The target was a bacterial RNA-binding S4 domain-containing protein.

Target sequence: MESTRVDRWLWAVRLTKTRSDAAAACKGGHVRVNDRPAKAATSVSPGDEVRARVGDKTKVVEVVRVIQKRVGAADAATCFIDRTPAPPPEAAIPVARRDRGAGRPTKRERRVLDKFRTGQL

Starting antibody Fv, numbered sequentially along each chain: VH: QVQLVQSGAEVKKPGSSVKVSCKASGYTFTDYSIHWVRQAPGQGLEWMGEIDLKADMLDYNQRFKGRVTITADESTSTAYMELSSLRSEDTAVYYCARAENYERQVFDIWGQGTLVTVSS VL: DIVMTQTPLSLSVTPGQPASISCRSSQSLTLIGGVSFVHWYLQKPGQSPQLLIYEASKRFSGVPDRFSGSGSGTDFTLKISRVEAEDVGVYYCMQMLYNPLTFGQGTKLEIK

Every structure and binding outcome described here came from prediction, and none from measurement.

## Trial 1: light Y98N

Light Y98N, in CDR-L3, was predicted to be neutral. The tyrosine had rested against target I67, while the smaller asparagine only grazed that area. The antibody shifted, losing the salt bridges from heavy E50 to target R8 and R19 and from heavy D52 to R19. New contacts, including heavy E50 pairing with target K69, may have compensated. The starting design remained the template, the best design so far.

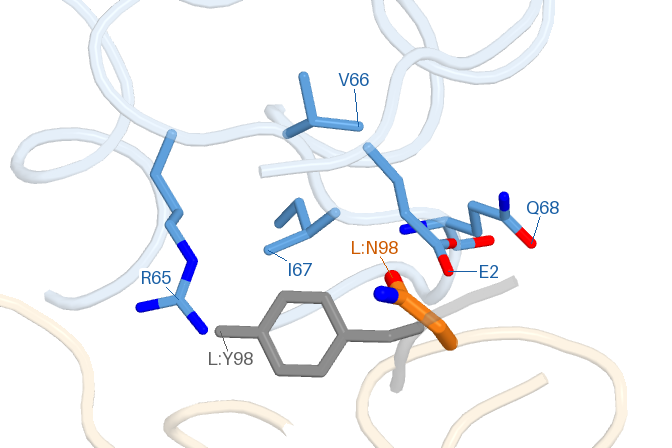
Light Y98N near target E2 and R65 to Q68, with the old side chain gray, the new one orange and target residues blue. Only one of the repeated predictions is pictured each time, with dashes for its possible hydrogen bonds; the text goes by what most predictions agree on, which may be fewer bonds.

## Trial 2: light L101E

Predicted binding was stronger with light L101E. The CDR-L3 leucine had made no steady target contact, but glutamate hydrogen-bonded to target Q68, as did the backbone of light Y98. A polar side chain probably suited the glutamine's amide better than a hydrocarbon did. This variant became the template.

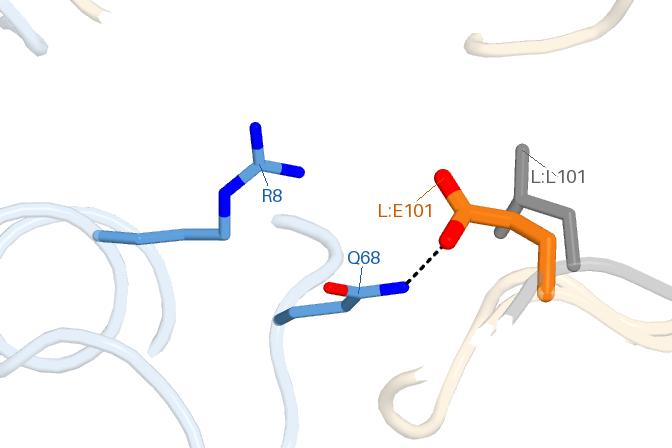
Light L101E with target R8 and Q68.

## Trial 3: light Y98R

Light Y98R was computed to be highly unfavorable. Tyrosine had packed against target V66 and I67, and with arginine the antibody could not be placed reliably. A flexible, charged side chain may have been a poor substitute for a ring on this hydrophobic patch.

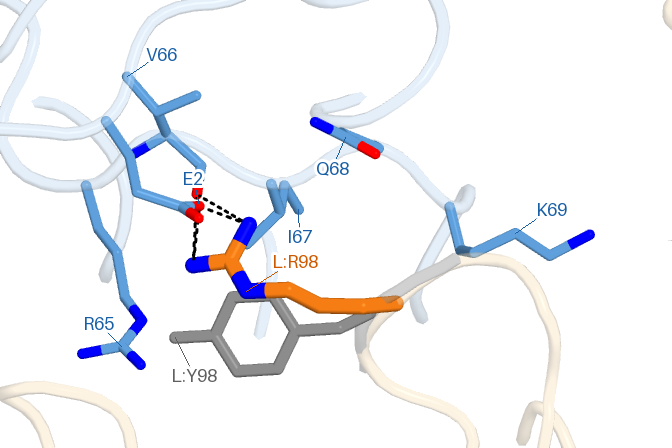
Light Y98R near target E2 and R65 to K69, with the template overlaid on the new pose.

## Trial 4: heavy K54V/L58I

The heavy K54V/L58I variant was expected to be a much weaker binder. These CDR-H2 positions had hydrogen-bonded through their backbones to target S20 and R5, respectively. No dependable pose emerged, which those backbone contacts did not explain, and neither mutation could be blamed individually.

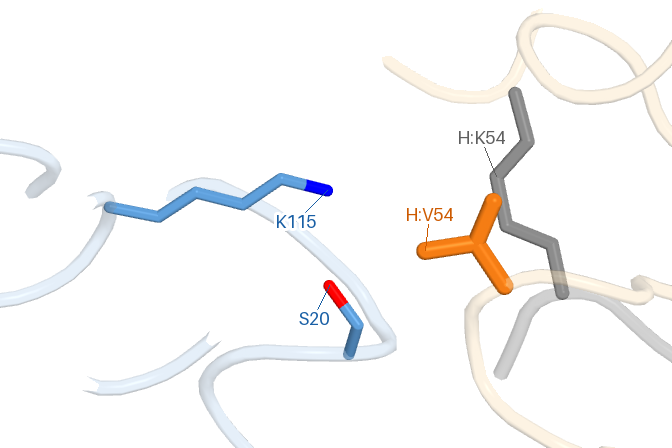
Heavy K54V with target S20 and K115.

## Trial 5: light F37L

Light F37L was predicted to be strongly deleterious. The CDR-L1 phenylalanine had lain against target K69 and V71, and the pose became uncertain without it. Leucine is also hydrophobic, so the ring's size and flat face probably mattered.

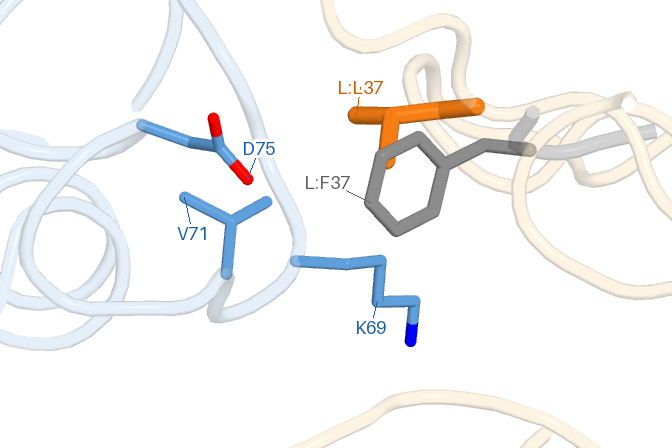
Light F37L with target K69, V71 and D75.

## Trial 6: heavy E50Y

With heavy E50Y, predicted binding was far weaker. This CDR-H2 glutamate had formed salt bridges with target R8 and R19, and the variant had no convincing placement. Tyrosine removed the charge and added bulk, either of which could have disturbed the fit beside the arginines.

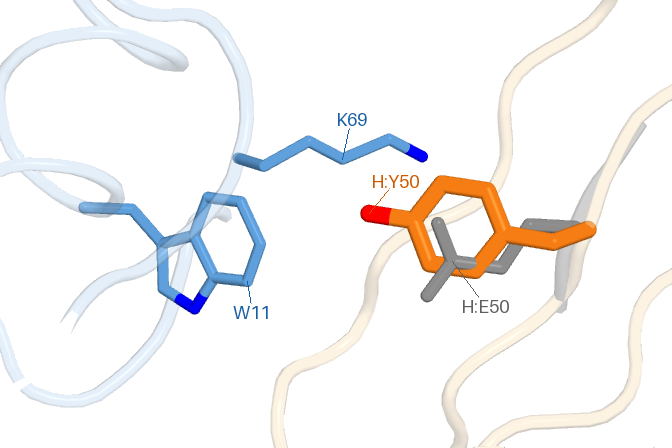
Heavy E50Y near target W11 and K69, with the template overlaid on the new pose.

## Trial 7: heavy S33Y

Heavy S33Y, in CDR-H1, was computed to be very unfavorable. Serine had only brushed target R19, yet tyrosine left the binding mode unresolved. There may have been no room for a large ring.

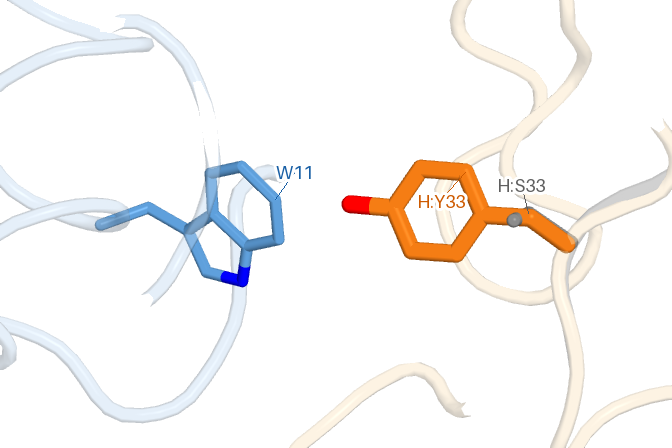
Heavy S33Y near target W11, with the template overlaid on the new pose.

## Trial 8: heavy L58I/light M96N

Heavy L58I/light M96N was expected to give a much stronger binder. Both positions kept their backbone hydrogen bonds, heavy I58 to target R5 and light N96 to target Q68, and the CDR-L3 asparagine also packed against target K69.

Contacts changed in CDR-H3 too. Heavy N101 and Y102 replaced heavy Q105 against target W11, and Y102 hydrogen-bonded to the backbone of target R19, although light Y98 lost its bond to Q68. The closer engagement of CDR-H3 plausibly drove the gain, but neither mutation was tested alone. Both entered the template.

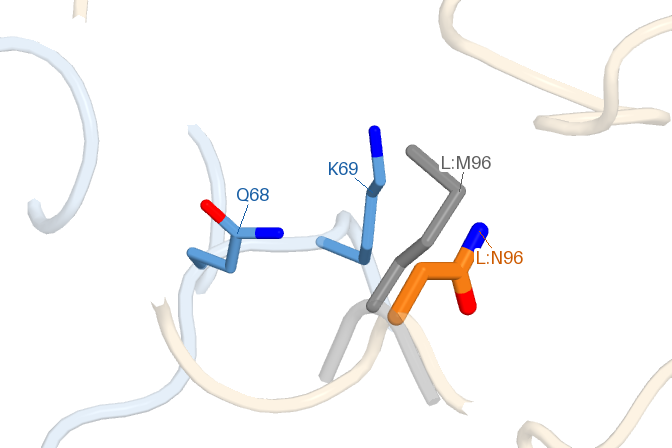
Light M96N with target Q68 and K69.

## Trial 9: heavy Y102F/light Y98N

Predicted binding was much weaker for heavy Y102F/light Y98N. Heavy Y102 had touched target W11, T18 and R70 and bonded to the R19 backbone, whereas phenylalanine merely skimmed K17. Light Y98 had covered target E2 and R65 to I67, whereas asparagine hardly reached Q68. With both tyrosines gone, their contributions could not be separated.

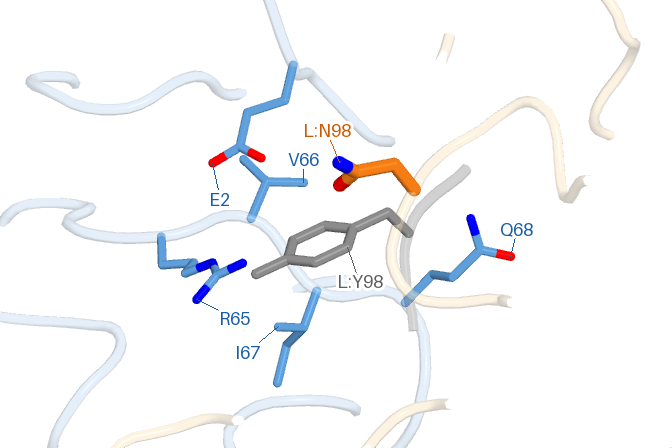
Light Y98N with target E2 and R65 to Q68.

## Trial 10: light G33S

Light G33S was predicted to be beneficial. The CDR-L1 glycine had hydrogen-bonded to target D75 through its backbone. Serine kept that bond and added one from its side chain, and this pairing of a small hydroxyl with a carboxylate likely explained the gain. The mutation was carried forward.

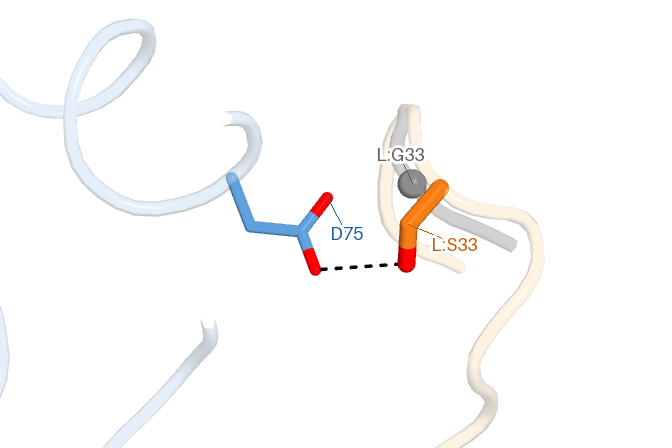
Light G33S with target D75.

## Trial 11: light N96F/Y98R

Together, light N96F/Y98R were computed to be highly unfavorable. Phenylalanine lost the backbone bond to target Q68 and scarcely met K69. Arginine gave up the tyrosine's packing on target E2, V66 and I67 and its hydrogen bond to R65. The antibody moved, breaking heavy-chain contacts with target R5, R19 and K27. Either mutation could have been responsible.

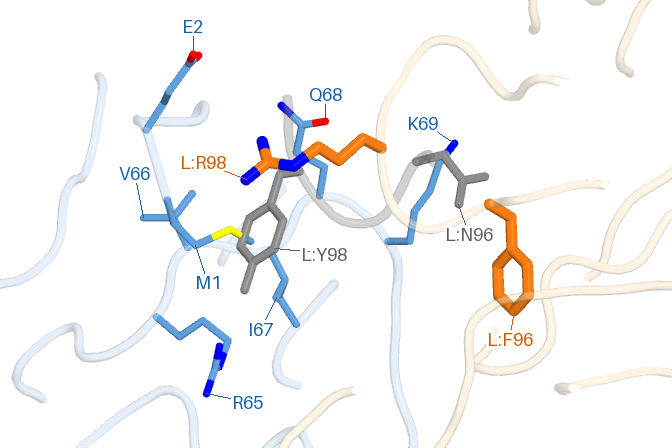
Light N96F/Y98R with target M1, E2 and R65 to K69.

## Trial 12: heavy Y102F

On its own, heavy Y102F made predicted binding far weaker. Removing just the hydroxyl eliminated the hydrogen bond to the target R19 backbone, and the ring no longer held against W11, T18 or R70. That bond probably anchored the ring in its packing position.

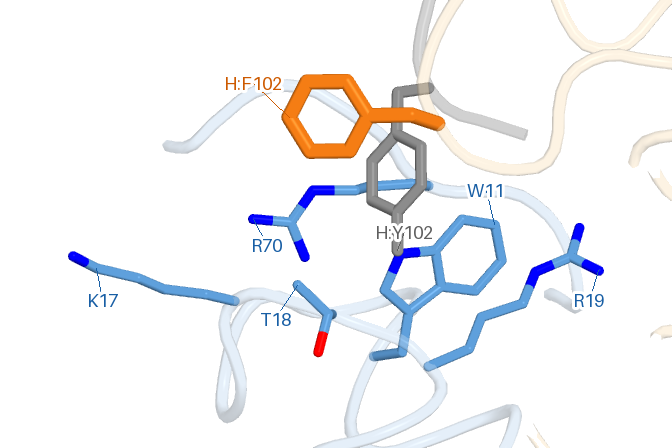
Heavy Y102F with target W11, K17, T18, R19 and R70.

## Trial 13: light L31Y/N99T

Light L31Y/N99T was predicted to be severely deleterious. Light L31 had sat against target V71 and D75, and light N99 had hydrogen-bonded to target Q68. Tyrosine may have been too large, or threonine too short, but the pair yielded no trustworthy pose to distinguish these possibilities.

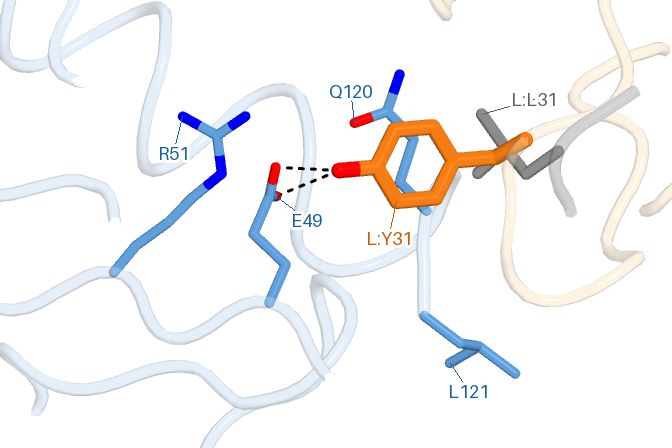
Light L31Y near target E49, R51, Q120 and L121, with the template overlaid on the new pose.

## Trial 14: light Y98N

On the current template, light Y98N was expected to produce a much weaker binder. Asparagine bonded to the backbone of target V66 but lost the tyrosine's packing and its bond to R65. Heavy Y102 also let go of target W11, T18 and R19.

The same mutation had been predicted neutral in trial 1, when the tyrosine packed only against I67. It apparently mattered more once its contacts had broadened and CDR-H3 had settled onto the target.

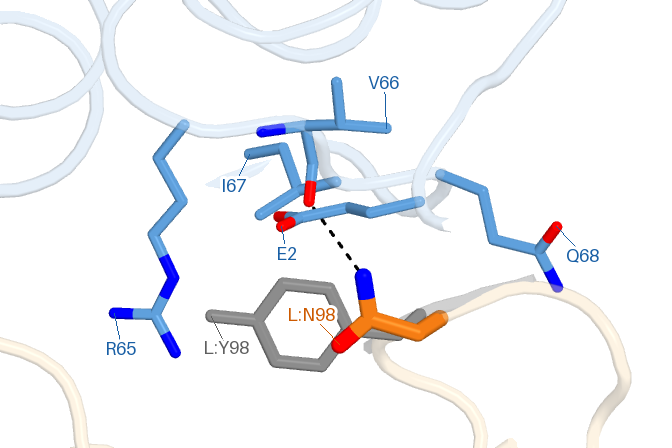
Light Y98N beside target E2 and R65 to Q68.

## Trial 15: heavy D52I

Heavy D52I, in CDR-H2, was computed to be strongly unfavorable. Isoleucine packed against target R19 but could not replace the aspartate's salt bridge. Heavy S33 and E50 lost their bonds to R19 as well, suggesting that the aspartate had held the arginine in place for its neighbors.

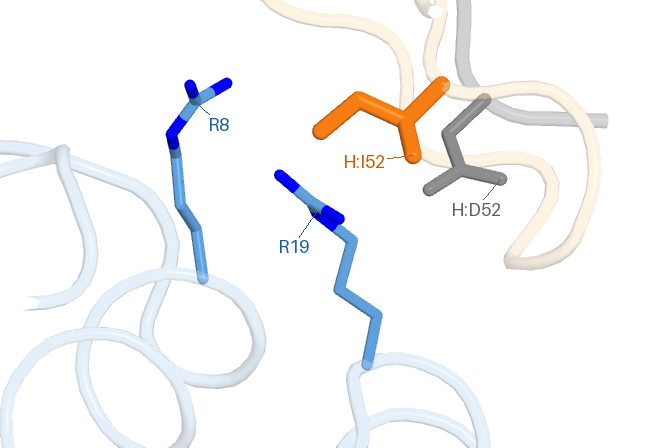
Heavy D52I with target R8 and R19.

## Trial 16: heavy D52N/light I32F

Predicted binding weakened greatly with heavy D52N/light I32F. Asparagine, similar to aspartate in shape but uncharged, made no stable contact, and heavy S33 and E50 again released target R19. In CDR-L1, phenylalanine kept the backbone bond to target D75 and packed against A74 and T78. The lost charge seemed the likelier cause, though it was not isolated.

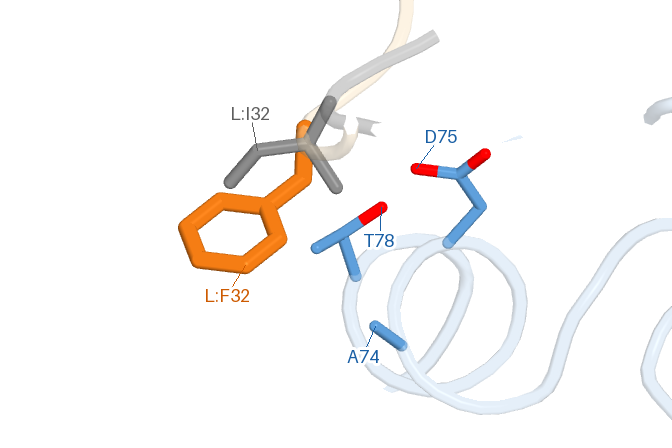
Light I32F with target A74, D75 and T78.

## Trial 17: heavy D52N/light I32E

Heavy D52N/light I32E was predicted to be highly deleterious. Glutamate preserved the backbone bond to target D75 and the contact with T78, while heavy positions 33, 50 and 52 lost their bonds to R19. This fitted a need for charge at heavy 52, although placing an acid near target D75 may also have hurt.

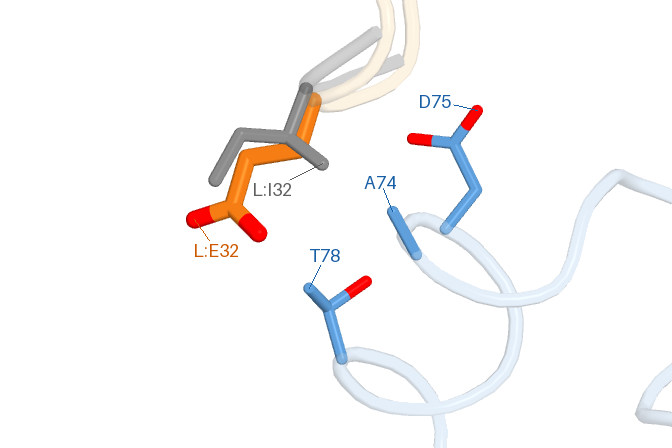
Light I32E with target A74, D75 and T78.

## The final design

The best design was the template from trial 10, carrying heavy L58I and light G33S/M96N/L101E. It was expected to be a far stronger binder than the start.

Final sequence: VH: QVQLVQSGAEVKKPGSSVKVSCKASGYTFTDYSIHWVRQAPGQGLEWMGEIDLKADMIDYNQRFKGRVTITADESTSTAYMELSSLRSEDTAVYYCARAENYERQVFDIWGQGTLVTVSS VL: DIVMTQTPLSLSVTPGQPASISCRSSQSLTLISGVSFVHWYLQKPGQSPQLLIYEASKRFSGVPDRFSGSGSGTDFTLKISRVEAEDVGVYYCMQNLYNPETFGQGTKLEIK

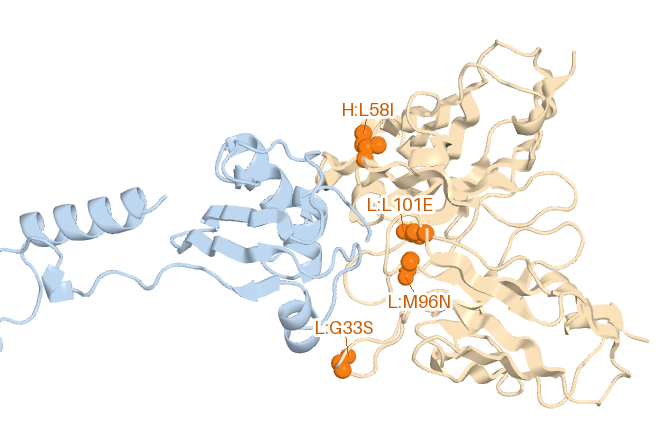
The final complex, with the target pale blue, the antibody pale orange and side chains that differ from the start as orange spheres.

## What this target wants

The predictions favored acids facing the target's basic helical residues: heavy E50, D52 and D59 around R8 and R19, and heavy D56 at K27. They also favored particular aromatics, namely heavy Y102 with its hydroxyl near target W11 and R19, light Y98 over V66 and I67, and light F37 against K69 and V71.

Polar residues suited the rest of the modelled site. Light N96, N99 and E101 gathered around target Q68 and K69, while small serines at light 33 and heavy 33 bonded to D75 and R19, respectively.

The predictions argued against removing the charge at heavy 50 or 52, adding bulk at heavy 33, or replacing those aromatics, even with substitutions as conservative as heavy Y102F or light F37L.